# Side-chain swaps in a nanobody modelled against Asp3

The target is the accessory Sec system protein Asp3 from Lactobacillaceae, possibly a single domain of it: MNFEIKWYQDNSDYFFYGSKVKFNHDKSVSFRNDIMSPGTSIVRWSSKLPFQSNRILMELPLLKRNQKYQLTVDSKSIPENKFFVLITFFDRFDNKVGMEVIKNSNQEFVYLEDAYNYQIELINKGARIIEFDKLVISDSVD

The starting binder is a nanobody (VHH) of 114 residues: QVQLVESGGGLVQAGGSLRLSCAASGSIRFIWKMGWYRQAPGKQRELVAAINPVDIINYADSVKGRFTLSRDNAKNTVYLQMNSLKPEDTAVYYCNVDGTKLYWGQGTQVTVSS

In silico complex, binder last:
Amino acid sequence: MNFEIKWYQDNSDYFFYGSKVKFNHDKSVSFRNDIMSPGTSIVRWSSKLPFQSNRILMELPLLKRNQKYQLTVDSKSIPENKFFVLITFFDRFDNKVGMEVIKNSNQEFVYLEDAYNYQIELINKGARIIEFDKLVISDSVD
Amino acid sequence: QVQLVESGGGLVQAGGSLRLSCAASGSIRFIWKMGWYRQAPGKQRELVAAINPVDIINYADSVKGRFTLSRDNAKNTVYLQMNSLKPEDTAVYYCNVDGTKLYWGQGTQVTVSS
């Protein structure tokens, strides 16, 4: 599989208090915040769709338990390397059962055995500017 | 279950230093944040310092520049170096681990005399 995750103005769950967010014609996003605290979540994608939603767009793909996948991060920051991606896994009762910190532009992860749902977040690490294009979930060759 | 072992508290004169230690052990699936809170009598528990897996440290404004949080990942241990202690720093200091749920230590007393 090769699933592209984009940041959409109307379809993504994001915070921008004190931020300037530009949704570019090429579907990339320019994010600026000079005062955002490190560790703050910028945008979140979830494998669960809200009940009673006019949206039918899947934010994240369905993944197989105990399977290896690869996450590709197509995003840059100023200053360089001042964000990371966090994957959080949940059981069927919405309890957190694990997490993966993605620091590299291309990193493997395992969909946890006891996960029913997951979310992916872009986390600030001291960036003033982020140029976000996409995340990509693909099959691992292992 | 996760167990938290705290040490390093005590009585110290104003201007002195203490170093707190907290080691996490047991069935640890993951740790998102680890650090210290404090609670003085009749006050709410407040954040002192916490560190996440990418070494982002958040300090309370009242301790910034005086306290330094550090971590030994191999031991799942955090240390709080407390310098230039003031009587206002007197409190019970609690280790906190944010993992599958919030875990709290039993607390260690820090008393700063004038």

Numbering runs sequentially along each chain and follows no antibody scheme. The site on Asp3 includes strand residues F84, L86, T88, V97, G98, M99, V101 and N124. Around them lie loop residues, among them P38, G39, N95, K96, K103, D114 and K125, so the surface mixes nonpolar side chains with charges of both signs.

All structures and all gains or losses in binding described here are computed, and none has been checked by experiment. Each variant is made from the running best and compared with it. The first running best is the starting nanobody, which cannot be placed on Asp3 with confidence.

## The binder's three CDR loops

The first variant combines F30Y in CDR1 with N52V in CDR2, and the predicted effect is negative. One swap adds a hydroxyl to an aromatic ring, while the other replaces a polar amide with a small branched hydrocarbon. Neither parent nor variant has a dependable position on the target, so contacts cannot explain the result or divide it between the swaps.

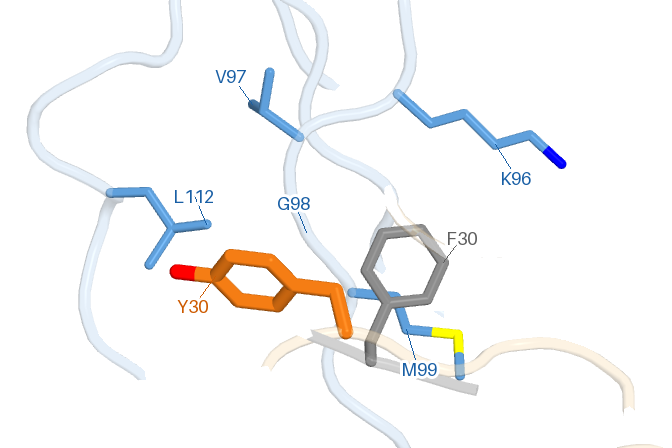
F30Y near target K96, V97, G98, M99 and L112, with the old side chain in gray, the new one in orange and target residues in blue. These views use one predicted model apiece and draw its polar contacts as dashes; the text goes by what most predictions agree on, which may be fewer bonds.

I56V, in CDR2, is predicted to be harmful. Valine keeps the branching of isoleucine but is one carbon shorter. The binding mode is uncertain both before and after, which leaves no particular contact to blame.

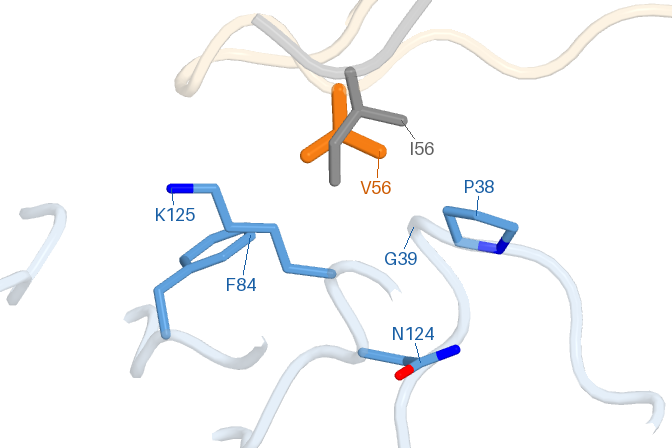
I56V with target P38, G39, F84, N124 and K125.

Pairing R29K in CDR1 with D98Y in CDR3 is expected to hurt. The first swap preserves a positive charge, and the second trades a negative charge for an aromatic ring. The nanobody's placement remains unresolved, so the cause is unknown.

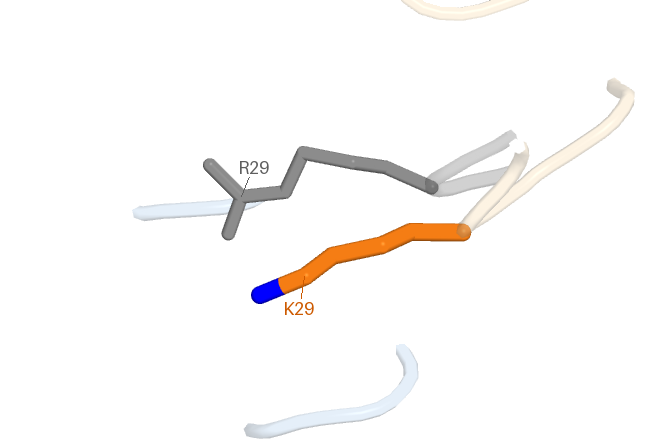
R29K with the old binder laid onto the new pose, where no target residue is near enough to be drawn.

With F30I and N52S together, predicted binding is reduced. Both side chains become smaller, and position 30 loses its ring. Again there is no reliable interface to interpret, and the starting sequence remains the running best.

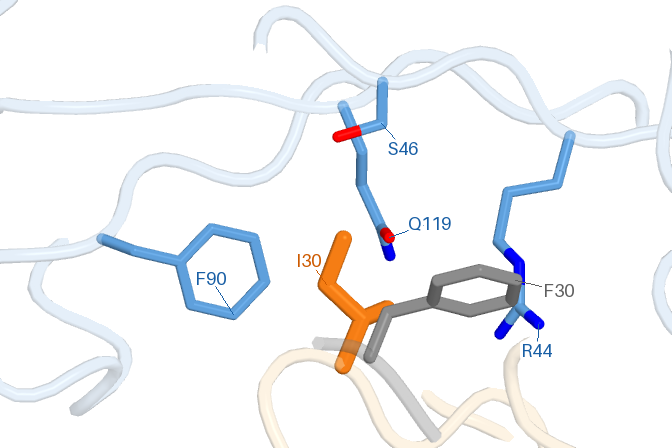
F30I with the old binder laid onto the new pose, beside target R44, S46, F90 and Q119.

N52F, alone in CDR2, is expected to enhance affinity. The nanobody now takes up a well-defined position, with its new phenyl ring resting against target G39. Glycine has no side chain, so it leaves the backbone open to a flat ring, which may be what settles the complex. Valine and serine would cover less of that surface, although each was tried only alongside another swap. N52F is carried forward.

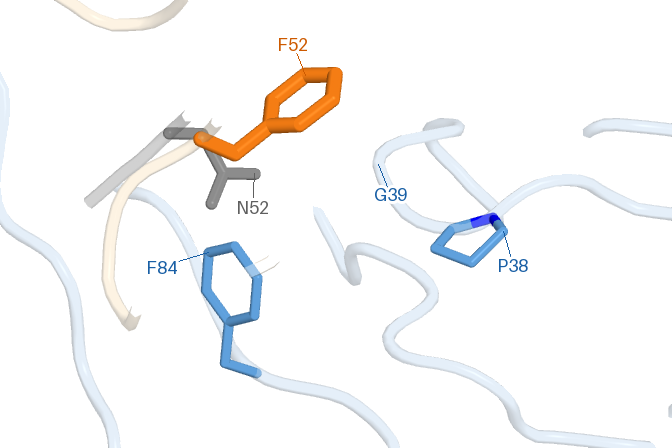
N52F with target P38, G39 and F84.

## CDR1 and CDR3 along target residues 96 to 99

For F30W in CDR1 combined with G99P in CDR3, the predicted effect is strongly negative. In the running best, binder F30 lies along target K96, V97, G98 and M99, while binder G99 only grazes target K96. The variant loses this defined arrangement. Tryptophan may be too bulky for the space, or proline may force the CDR3 backbone into an unsuitable shape, and the pair does not distinguish these possibilities.

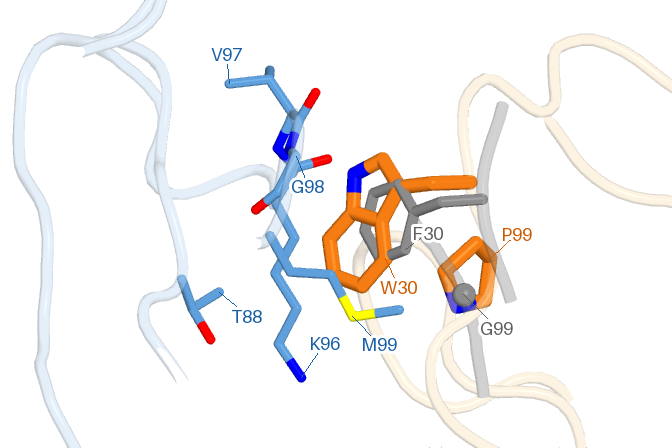
F30W and G99P with target T88, K96, V97, G98 and M99.

R29G is predicted to be very harmful. Binder R29 forms a salt bridge with target D114, donates a hydrogen bond to the backbone of target V97, and lies against that same valine. Glycine removes the whole side chain and makes CDR1 more flexible. The variant can no longer be placed reliably, suggesting that the arginine acts as an anchor.

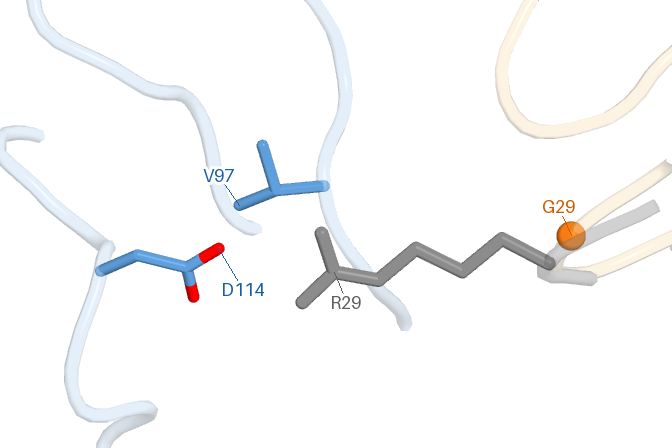
R29G with the variant laid onto the earlier design's pose, showing target V97 and D114.

Predicted binding is greatly reduced by F30S. The phenylalanine covers the target stretch from K96 to M99, whereas the serine variant has no settled binding mode. A short, polar side chain probably leaves too much of this surface uncovered, including the opening over target G98.

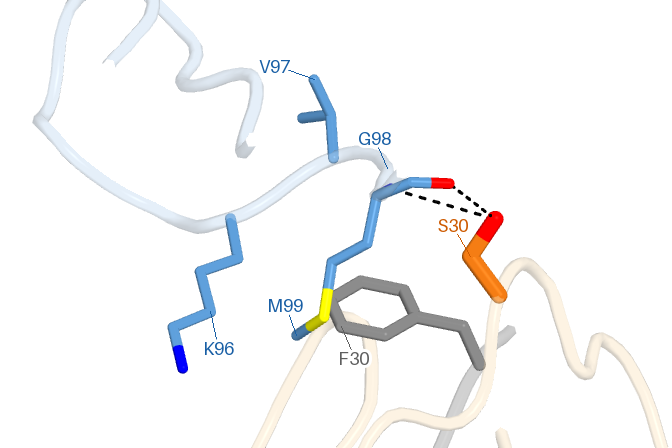
F30S with target K96, V97, G98 and M99.

D98Y, this time alone, is expected to reduce affinity sharply. Binder D98 forms a salt bridge with target K96, and with tyrosine in its place the model of the complex becomes uncertain. A neutral ring cannot balance the lysine's charge and needs much more room, either of which could account for the loss.

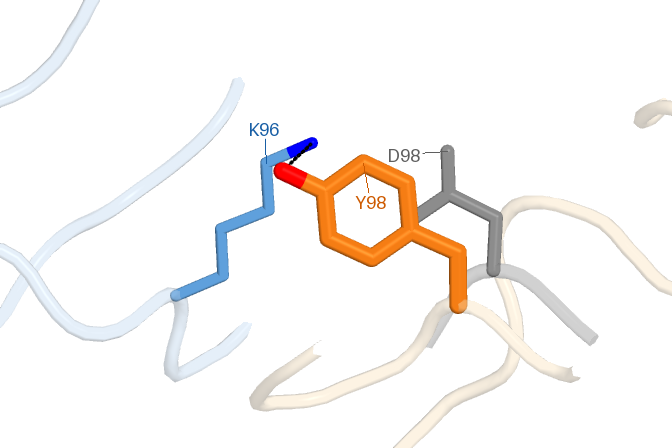
D98Y with target K96.

The swap R29I is expected to hurt. Isoleucine could in principle make nonpolar contact with target V97, as arginine does, but its side chain can neither bond to that residue's backbone nor pair with target D114. No trustworthy placement is obtained. Nonpolar bulk alone appears insufficient here.

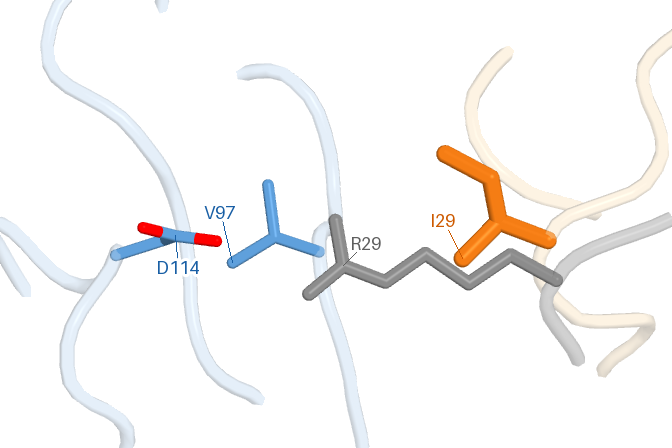
R29I with target V97 and D114.

F30Y, now without a second swap, has a negative predicted effect. The only chemical difference is a hydroxyl at the tip of the ring, yet the clear fit against target K96 through M99 gives way to an uncertain one. The hydroxyl may crowd the site or be buried without a hydrogen-bond partner.

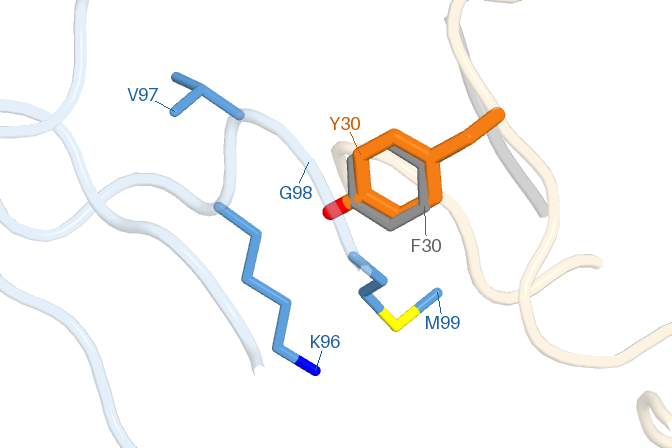
F30Y with target K96, V97, G98 and M99.

R29K on its own is predicted to be harmful. Lysine retains the positive charge, but the complex is again poorly defined. Arginine is longer and ends in a flat group with several hydrogen-bond donors, which may let it reach target D114 and the V97 backbone at once. The running best still differs from the start only by N52F.

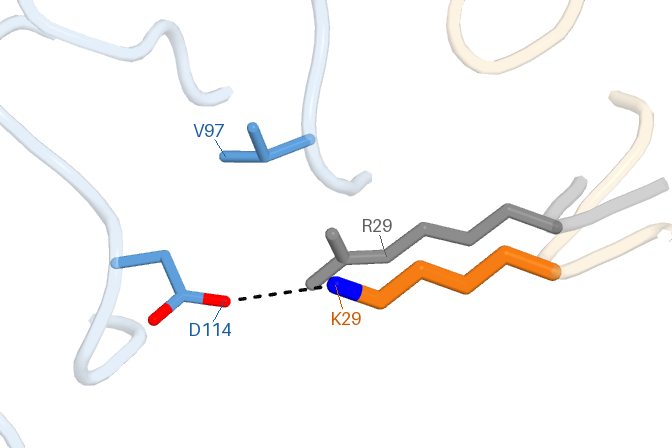
R29K with target V97 and D114.

When G99S and T100S are made together in CDR3, predicted binding is improved. Both binder positions make only glancing contact with target K96, before and after, so the contacts do not explain the gain. Serine restricts the backbone more than glycine and less than threonine, and a change in the loop's preferred shape is one possibility. Neither swap can be credited separately, and both are kept.

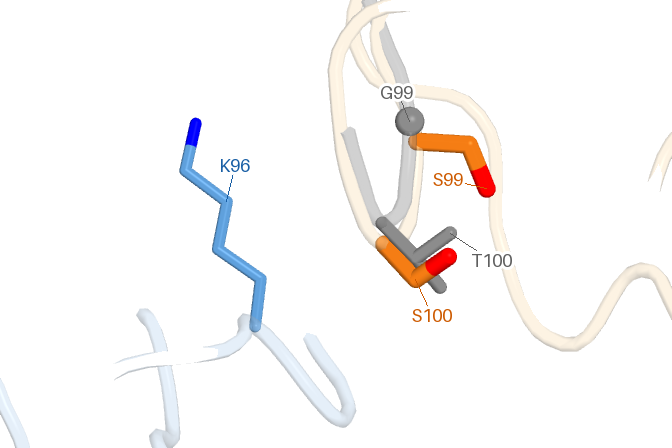
G99S and T100S with target K96.

## The face around target F84 and its flanking residues

W32L, in CDR1, is predicted to be helpful. The tryptophan contacts target F84, L86, M99 and I123. Leucine keeps L86 and M99, gives up F84 and I123, and adds K96. Meanwhile, binder P53 gains contact with target F84 and loses it with target V101. The smaller side chain may let CDR1 and CDR2 share this hydrophobic face more comfortably. W32L joins the running best.

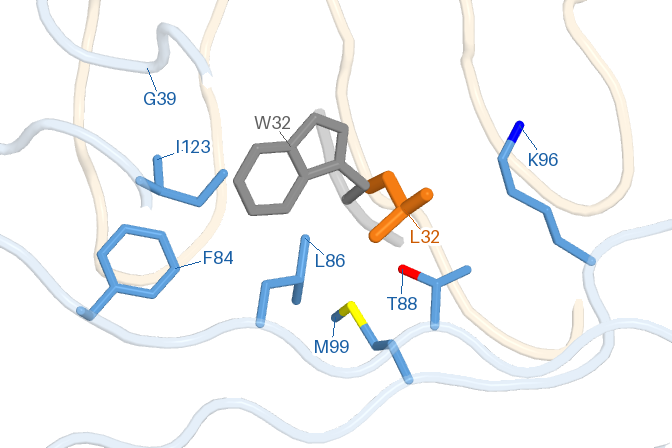
W32L with target G39, F84, L86, T88, K96, M99 and I123.

R29W is expected to reduce affinity. The nanobody still has a defined position, but the tryptophan only brushes target V97, and both the backbone hydrogen bond and the salt bridge to target D114 are gone. Taken with glycine, isoleucine and lysine, this suggests that position 29 needs arginine's combination of reach, charge and hydrogen bonding.

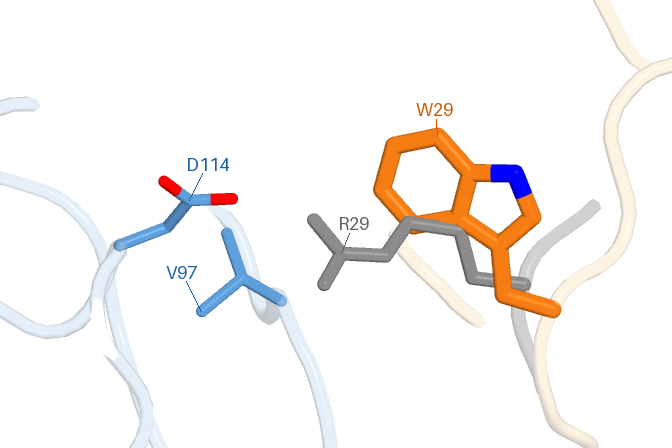
R29W with target V97 and D114.

I56V is tried again on the present running best, and the predicted effect is positive. Isoleucine touches target P38, F84 and K125. Valine retains P38 and K125 but withdraws from F84, and binder P53 regains contact with target V101. Shortening the side chain may give CDR2 room to settle. The same swap was predicted to hurt in the starting sequence, so its value seems to depend on the surrounding interface. Here it is retained.

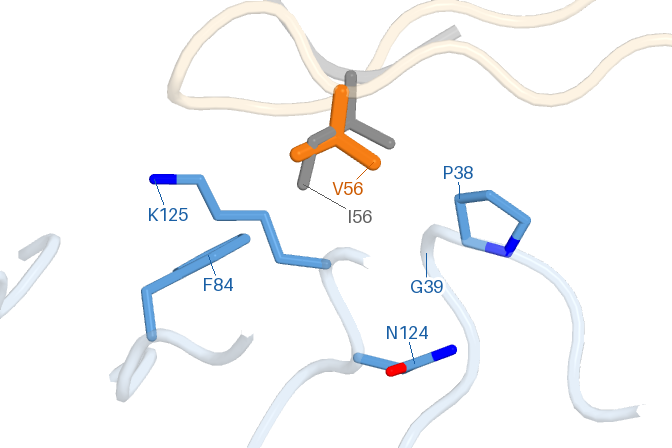
I56V with target P38, G39, F84, N124 and K125.

F30M in CDR1 together with I57L in CDR2 is expected to help. Methionine keeps the phenylalanine's contacts with target K96, G98 and M99, though not with V97. Binder position 57 stays at the margin of target P38, and binder K101 gains a hydrogen bond to target N95. A flexible, nonpolar chain might follow this surface better than a rigid ring, but neither swap is tested alone, so the gain belongs to the pair. Both are carried forward.

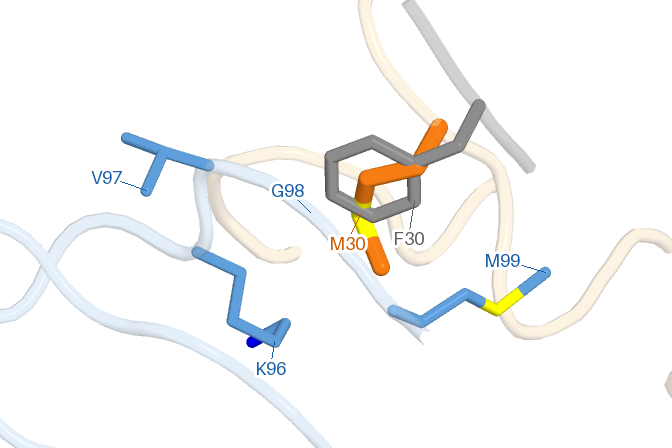
F30M with target K96, G98 and M99, along with V97.

## The whole interface

The best design overall carries F30M, W32L, N52F, I56V, I57L, G99S and T100S: QVQLVESGGGLVQAGGSLRLSCAASGSIRMILKMGWYRQAPGKQRELVAAIFPVDVLNYADSVKGRFTLSRDNAKNTVYLQMNSLKPEDTAVYYCNVDSSKLYWGQGTQVTVSS

Its predicted binding is greatly improved over the start, and its interface is modelled with confidence.

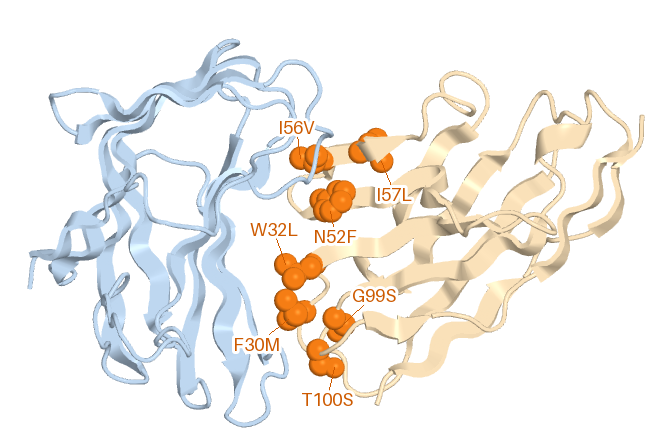
The whole final complex, with the target in pale blue, the binder in pale orange and the side chains that differ from the start as orange spheres.

The predictions favor a nonpolar center held by a charge pair from each of CDR1 and CDR3. Binder R29 engages target D114 and the V97 backbone, and every replacement tried is expected to hurt. Binder D98 pairs with target K96, where tyrosine is strongly disfavored. Nearby, the backbones of binder S100 and target K96 share a hydrogen bond, and binder K101 bonds to target N95. Serines at binder positions 99 and 100 are favored as a pair.

In CDR1, the predictions favor a nonpolar side chain at position 30 over target K96, G98 and M99, either phenylalanine or, together with L57, methionine. Leucine is preferred to tryptophan at position 32, against target L86 and M99. In CDR2, they favor phenylalanine at position 52 over target G39 and, once the other contacts are in place, valine at position 56 between target P38 and K125. Binder P53 and V54 cover target F84, and binder N58 adds to the contact with target P38, though none of these three was varied.

The changes to avoid, on these predictions, are replacing either charged anchor, putting serine or tyrosine at binder position 30, and combining F30W with G99P. Extra bulk is not generally favored, since the ring added at position 52 is expected to help but so are smaller side chains at positions 32 and 56.